The target is the flagellar protein FliJ from Gammaproteobacteria, a component of the machinery that exports flagellar building blocks. Its site is a largely helical surface on which aromatic and aliphatic side chains lie among charged and polar ones.

Target sequence: MSESRIRRLAPVVDMALEEERKAAAMLGQCQQQLDDASARLRDLEYYSSEYAKGWAQRGAQGVGRDWLMNYQRFMAQMEVAIEQQRQTVTWHGQSIERARDNWRQRYQRLEALRKLIDKYRQEAQARADKQEQKLLDELSQRAHAQRSNNP

Starting binder, a 74-residue minibinder: MNAAEKVRELVERMKAAETIDEGEPIFKAYLAVIAKRPPGDGEADRRERAELQRLADQLVSALRDLFDEEEREQ

Predicted structure:
Amino acid sequence: MSESRIRRLAPVVDMALEEERKAAAMLGQCQQQLDDASARLRDLEYYSSEYAKGWAQRGAQGVGRDWLMNYQRFMAQMEVAIEQQRQTVTWHGQSIERARDNWRQRYQRLEALRKLIDKYRQEAQARADKQEQKLLDELSQRAHAQRSNNP
Amino acid sequence: MNAAEKVRELVERMKAAETIDEGEPIFKAYLAVIAKRPPGDGEADRRERAELQRLADQLVSALRDLFDEEEREQ
Repeated sequence: MSESRIRRLAPVVDMALEEERKAAAMLGQCQQQLDDASARLRDLEYYSSEYAKGWAQRGAQGVGRDWLMNYQRFMAQMEVAIEQQRQTVTWHGQSIERARDNWRQRYQRLEALRKLIDKYRQEAQARADKQEQKLLDELSQRAHAQRSNNP
Repeated sequence: MNAAEKVRELVERMKAAETIDEGEPIFKAYLAVIAKRPPGDGEADRRERAELQRLADQLVSALRDLFDEEEREQ
């Protein structure tokens, strides 16, 4: 009975395992995409900081109007790139949350199925243990009766 | 060509630029290379990132020199 239930669950467990594996792989891909996007953002922010340092140093020495306009022209391009990359990082962060929720659902279903199979295995083992003890008790009683009756 | 090789070329072009107008397309090309850099996770990728950070310093320095040079010629 319990082994038949376990056998019928095998294809369901196989499917749940494959779904969990696919969800874990997707989560890993989303994490890598977030890490890469975050690294690109850090690079752009570093660049912006270095550019701003040059402006502050040169501005303290006095600059012409054309110099300042050129600085602002290039800084504006940098700021647009940084904002676009920030939006990309946010999007990947939202993608991770969806991938993690999906993985969690697949993992929880797989664990529930594993616990059910463990329950059926424990029931089957307990039934087998009882049958073995009953047999051993019967053999001991027969052996004792044989010695007592055959002088 | 990997991103570091592209940026090295852009740094040399920025150092050779004589006007800020020549520098602008070089700067835009740099931003495009950084935005399109493929992700990696090996030791070679980590070395490339470190090199790109150093090259970014050189590019920004060359651009600032170009601003200063044009200011002196006015």

The site runs from about D36 to Q85 of the target, and the binder faces it with helix 2, helix 3 and the loop between them. All structures and binding effects described here are computed, not measured. Each candidate carries one or two swaps in the binder and is compared with the template, the best design up to that point.

## Candidate 1: Y30W

As far as binding the target goes, Y30W is predicted to be highly beneficial. On binder helix 2, Y30 only grazes target Y47, whereas W30 rests against both Y47 and M78. The larger indole probably covers hydrophobic surface that tyrosine cannot reach. This candidate becomes the template.

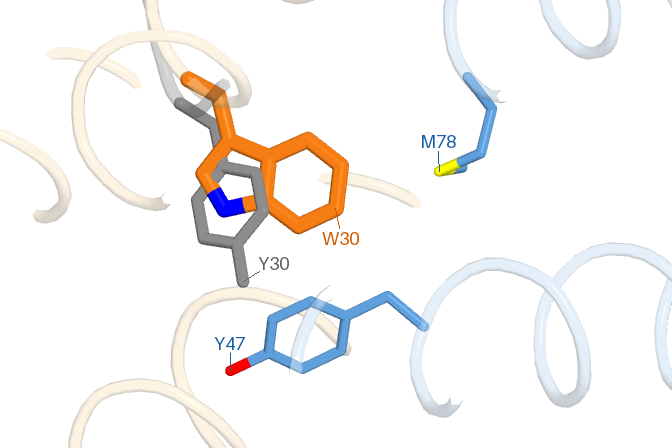
Y30W beside target Y47 and M78, with the old side chain in gray, the new one in orange and target residues in blue. Each close-up shows one of several predicted models, with close polar atoms joined by dashes; only those that persist from model to model count as bonds in the text.

## Candidate 2: G23A and E24Q

Given G23A and E24Q, the variant is expected to fall far short of the template in binding. On helix 2, binder G23 brushes target F74, while binder E24 forms a salt bridge with target R73 and a hydrogen bond with Q77. The variant cannot be placed reliably on the target. Lost charge or crowding by the added methyl could be responsible.

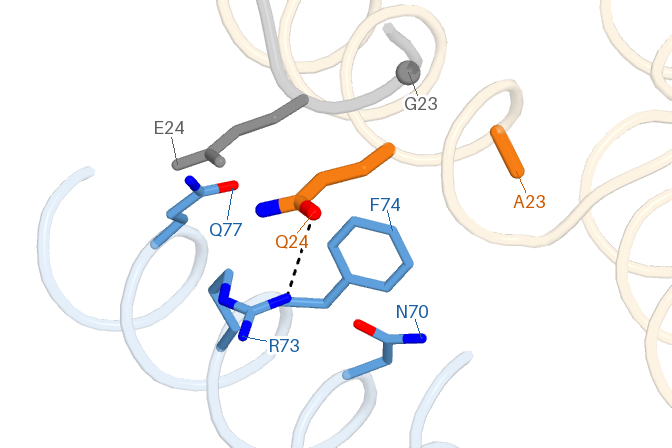
G23A and E24Q with target N70, R73, F74 and Q77.

## Candidate 3: L63T

The L63T mutant is predicted to bind much as the template does. Threonine keeps this helix 3 position in contact with target F74, although binder R64 loses its contact with target W55. The full bulk of leucine seems unnecessary, but the swap is not carried forward.

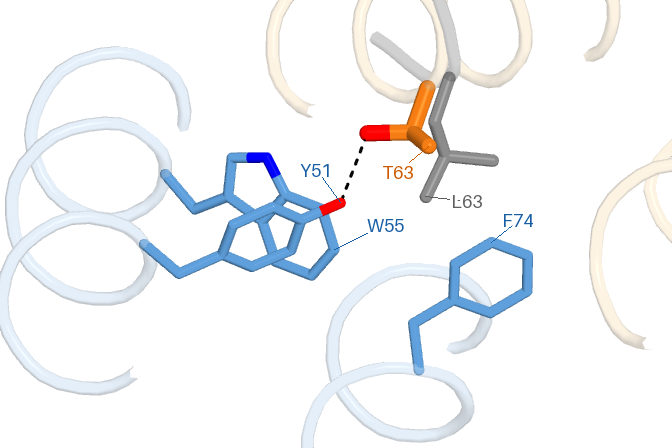
L63T with target Y51, W55 and F74.

## Candidate 4: P38E and R49Y

In the P38E and R49Y variant, the binder's modelled hold on the target is much weaker. Loop residue P38 has no lasting target contact, and its replacement brings a negative charge near target D36. On helix 3, tyrosine trades the R49 salt bridge with target D43 for a glancing touch. Both changes plausibly suit this acidic patch poorly.

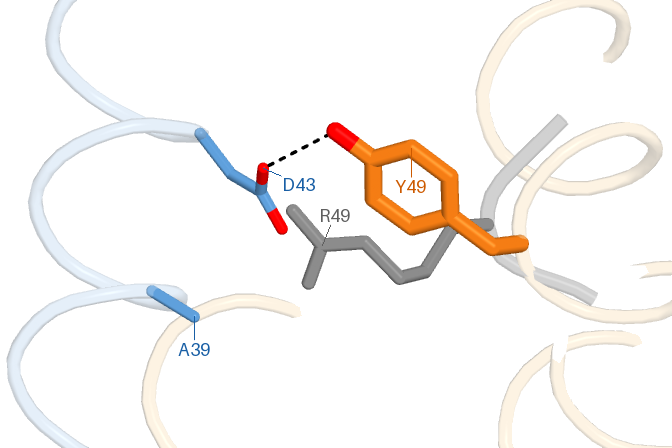
R49Y with target A39 and D43.

## Candidate 5: Q53Y and D68W

Compared with the template, Q53Y and D68W together produce looser predicted binding. On helix 3, Y53 keeps the glutamine's contact with target Y46, adds Y47 and hydrogen-bonds to D43. Binder W68, however, only skims target R58, with which D68 forms a salt bridge. The lost charge pair may outweigh the added contacts.

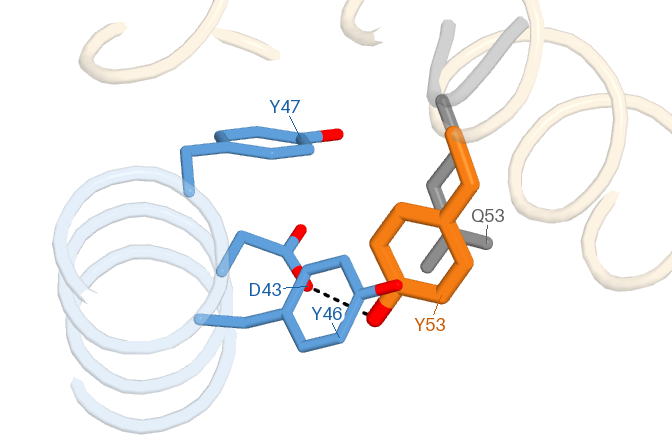
Q53Y with target D43, Y46 and Y47.

## Candidate 6: L31G and R49V

Taken together, L31G and R49V appear in the model to disfavor binding strongly. Binder L31 on helix 2 lies against target Q77, M78 and A81, and binder R49 pairs with target D43. No dependable bound arrangement emerges for the variant. Glycine removes a hydrophobic side chain and may loosen the helix, while valine removes a charge, so either could contribute.

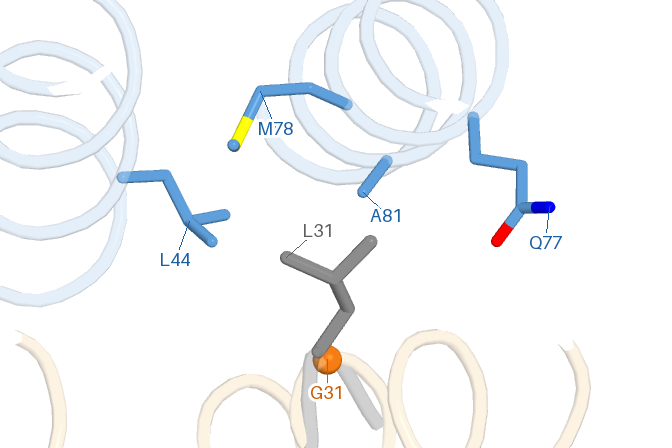
L31G, laid onto the template's pose, with target L44, Q77, M78 and A81.

## Candidate 7: E24Q

For binding to the target, E24Q is predicted to be highly detrimental. Binder Q24 still touches target F74, but a hydrogen bond to the target's N70 backbone replaces the links to R73 and Q77. The bridge between binder R49 and target D43 also disappears. Because glutamine is close to glutamate in size, the negative charge seems to be what matters, and its loss could suffice to explain candidate 2.

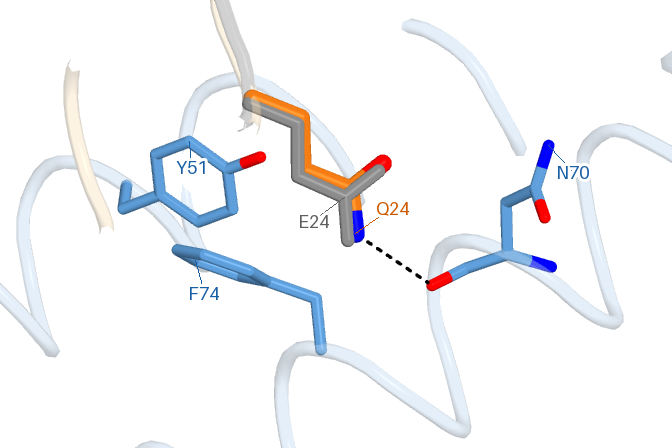
E24Q, with the template laid onto the new pose, beside target Y51, N70 and F74.

## Candidate 8: E24T and R37Y

Given E24T and R37Y, the variant is expected to bind far less well than the template. Threonine cannot reproduce the salt bridge from binder E24 to target R73. Binder R37 in the loop makes a backbone hydrogen bond with target R40, whose fate is unknown because the variant's placement is uncertain. The result fits a need for charge at position 24 but does not isolate R37Y.

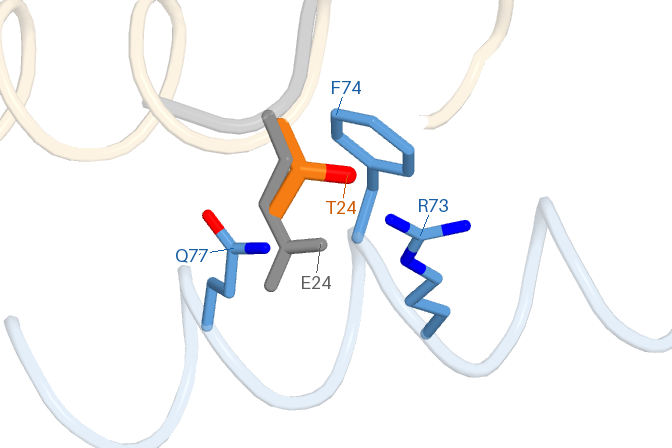
E24T, laid onto the template's pose, with target R73, F74 and Q77.

## Candidate 9: R37K and R64K

The R37K and R64K mutant is predicted to bind less avidly than the template. Binder K37 keeps the backbone hydrogen bond with target R40, and K64 on helix 3 touches target G54 as well as W55. These local contacts do not explain the decline, though loss of the bridge between binder R49 and target D43 may contribute.

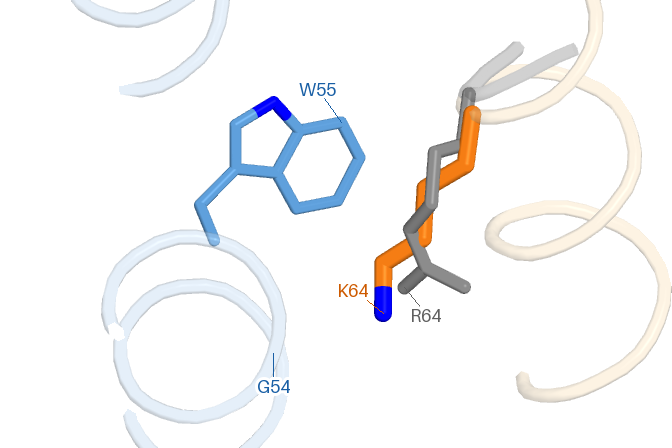
R64K with target G54 and W55.

## Candidate 10: R64L

In the R64L variant, the binder's computed hold on the target is essentially unchanged. The side chain moves from target W55 to target W67, and binder F67 also loses touch with W55. One aromatic contact seems to substitute for another, and the template keeps R64.

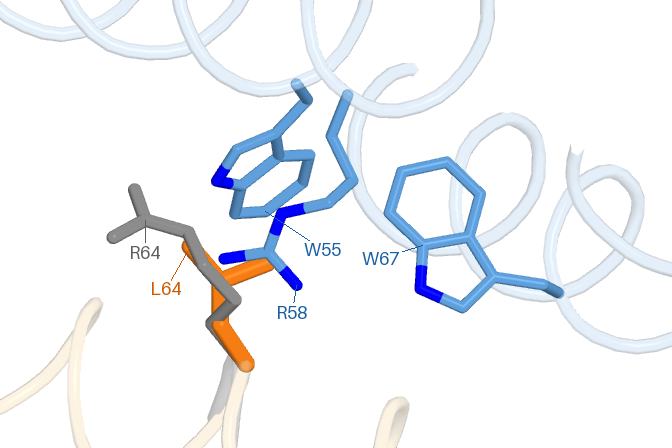
R64L with target W55, R58 and W67.

## Candidate 11: D68R

Compared with the template, D68R produces much looser predicted binding. The swap puts a positive charge where aspartate pairs with target R58, and the variant has no well-defined position on the target. Attraction has probably turned into repulsion.

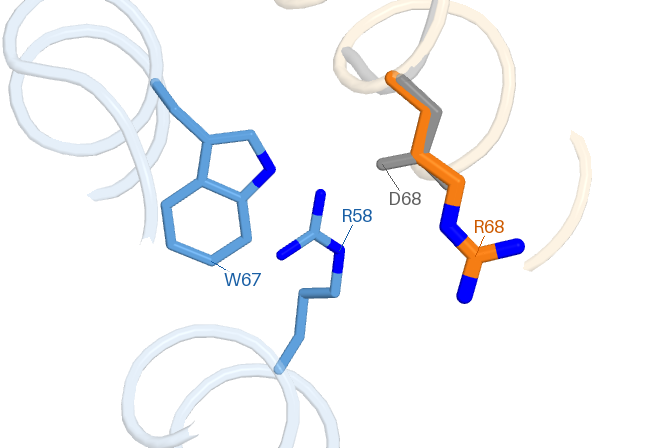
D68R, laid onto the template's pose, with target R58 and W67.

## Candidate 12: K28L and L63V

Taken together, K28L and L63V are computed to disfavor binding strongly. In the template, K28 on helix 2 leans on target Q77, and L63 on target F74. The variant's contacts are too uncertain to explain the loss. Position 63 tolerates threonine, which resembles valine in shape, so K28L is the likelier cause, though it is not tested alone.

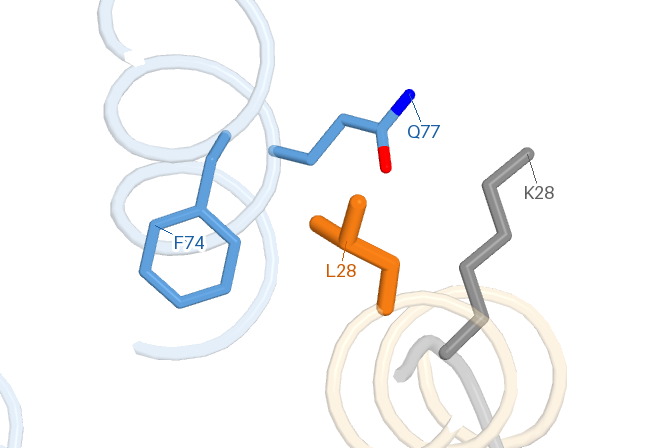
K28L with target F74 and Q77.

## Candidate 13: P38L and L63G

As far as binding goes, the pairing of P38L and L63G is predicted to be highly detrimental. Binder P38 makes no stable target contact, L63 meets target F74, and the variant yields no trustworthy complex. Removing proline may alter the loop, while glycine gives up side-chain contact and may destabilize helix 3.

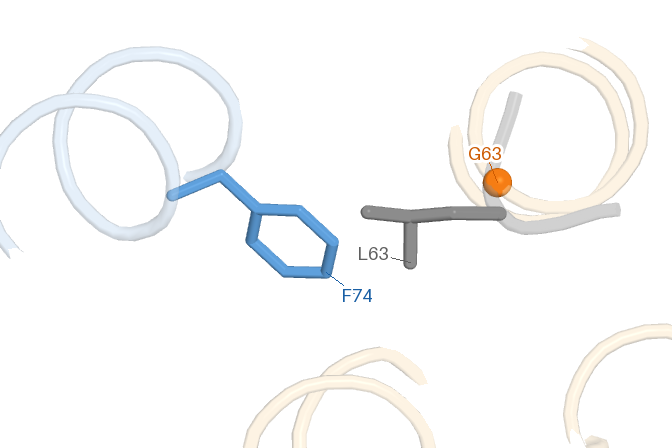
L63G with target F74.

## Candidate 14: R49E and F67D

Given R49E and F67D, the variant is expected to fall far below the template in binding. Binder F67 on helix 3 nestles among target W55, W67, N70, Y71 and F74, where burying an aspartate would probably be costly. Binder E49 would also set a like charge against target D43. The variant has no reliable pose, and the two effects cannot be separated.

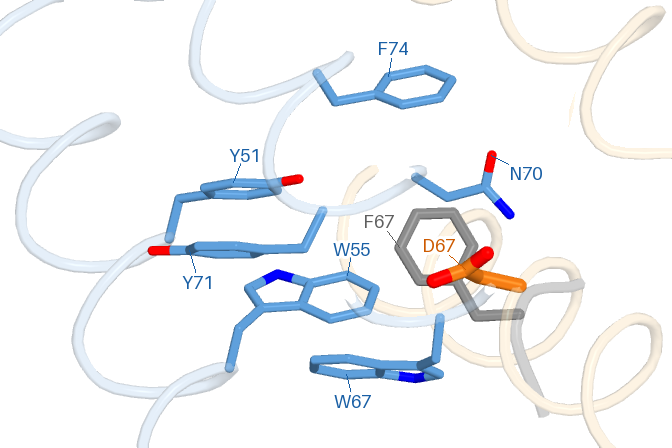
F67D, laid onto the template's pose, with target Y51, W55, W67, N70, Y71 and F74.

## Candidate 15: D68K

The D68K mutant is predicted to bind far less avidly than the template. Lysine loses the salt bridge with target R58 and finds no consistent partner, while binder R64 parts from target W55. Together with D68R, this suggests that R58 needs an acidic neighbor.

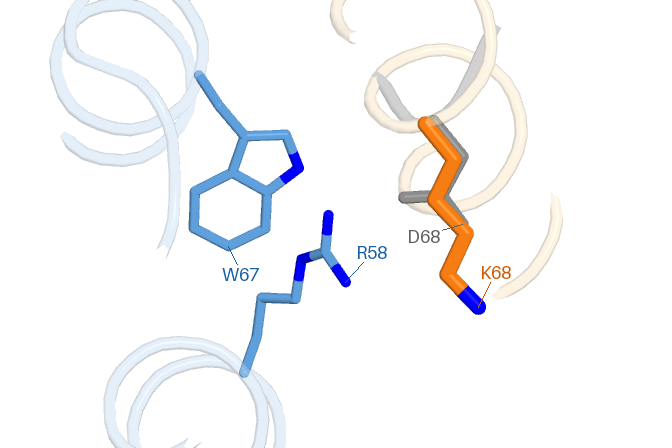
D68K with target R58 and W67.

## Candidate 16: P39D and L63S

In the P39D and L63S variant, the binder's predicted hold is much weaker. Loop residue P39 sits against target D36, which an aspartate could repel, and serine offers target F74 less surface than leucine does. With the bound arrangement unresolved, both explanations remain tentative.

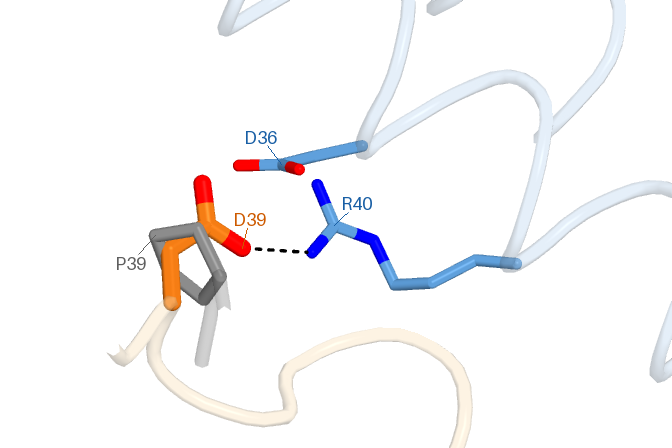
P39D with target D36 and R40.

## Candidate 17: P39L and R64F

Compared with the template, P39L and R64F together produce tighter predicted binding. Binder L39 keeps the contact with target D36 and adds R40. Where R64 touches target W55, F64 settles among target Y51, G54, R58, W67 and Y71, a largely aromatic setting that plausibly suits its ring.

Elsewhere, new salt bridges join binder R37 to target D43 and binder D65 to target R58. Against these gains, binder D57 approaches the like-charged target E50, and binder V60 and F67 lose contact with target W55. Neither swap can be credited alone, and both join W30 in the new template.

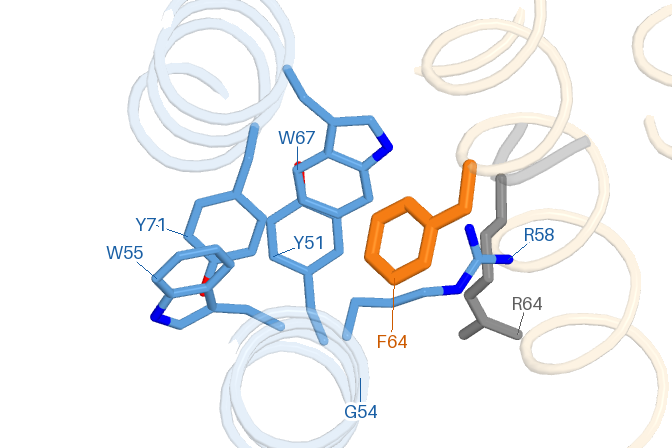
R64F with target Y51, G54, W55, R58, W67 and Y71.

## Candidate 18: L63Q

Taken on its own, L63Q appears binding-neutral in the model. Glutamine preserves the contact with target F74 and both touches and hydrogen-bonds to target Y51. The cost of partly burying an amide may cancel that gain, and the template keeps L63.

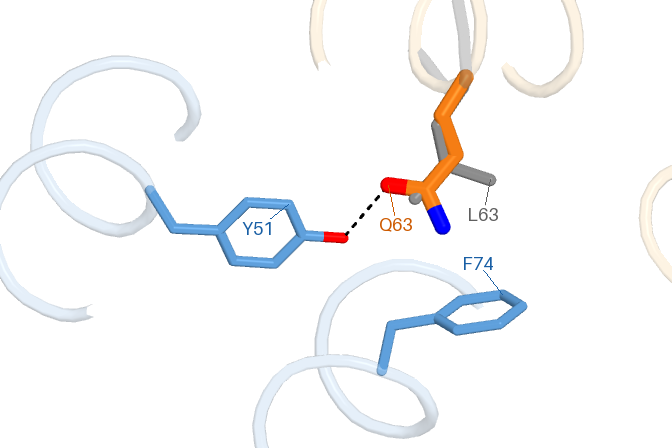
L63Q with target Y51 and F74.

## Candidate 19: F67M

As far as binding the target goes, F67M is predicted to be about neutral. Methionine retains contact with target W67, N70 and Y71 but not F74, and the hydrogen bond from binder E70 to target N70 is lost. A flexible hydrophobic side chain seems an adequate substitute for the ring, but the swap is not adopted.

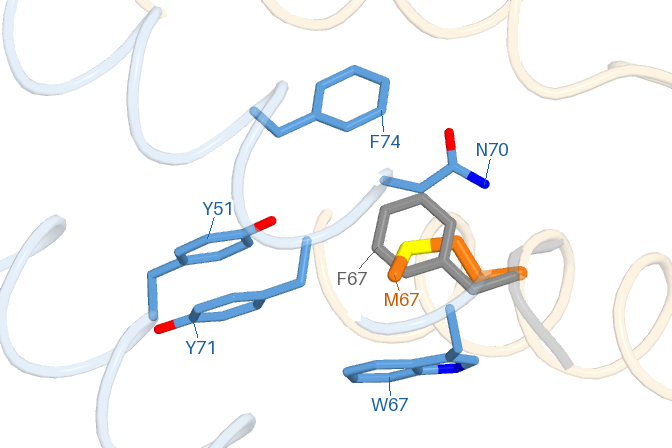
F67M with target Y51, W67, N70, Y71 and F74.

## The resulting design

The best design overall is candidate 17, which carries Y30W, P39L and R64F. It is predicted to bind far better than the starting binder, and its interface is modelled with confidence.

Final sequence: MNAAEKVRELVERMKAAETIDEGEPIFKAWLAVIAKRPLGDGEADRRERAELQRLADQLVSALFDLFDEEEREQ

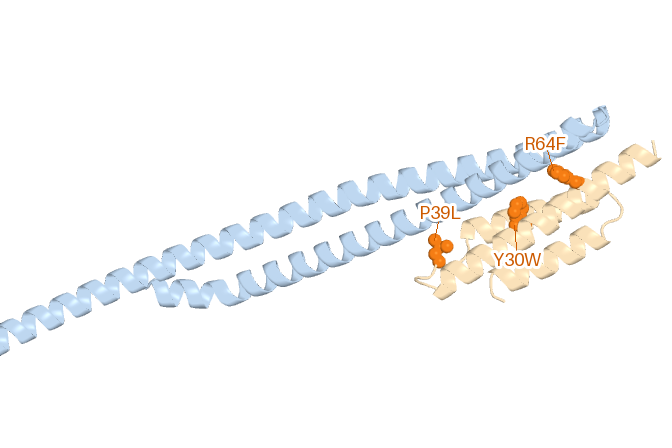
The whole final complex, with the target in pale blue, the binder in pale orange and the Y30W, P39L and R64F side chains as orange spheres.

## What the target wants from a binder

The predictions favor large hydrophobic side chains along both interface helices. On helix 2, tryptophan at binder position 30 spans target Y47 and M78, flanked by binder F27, L31 and I34. On helix 3, phenylalanine at 64 reaches target Y51, W67 and Y71, and is favored in combination with leucine at loop position 39. Binder position 67 accepts phenylalanine or methionine, while 63 accepts leucine, threonine or glutamine.

Around this core, the predictions favor complementary charges: binder E24 against target R73, binder D68 against target R58 and, on less direct evidence, binder R49 against target D43. The clearest changes to avoid are neutralizing binder position 24 and making 68 positive. Paired swaps also caution against acidic residues near target D36 and D43, aspartate at binder position 67, leucine in place of binder K28, and very small side chains at binder positions 31 and 63.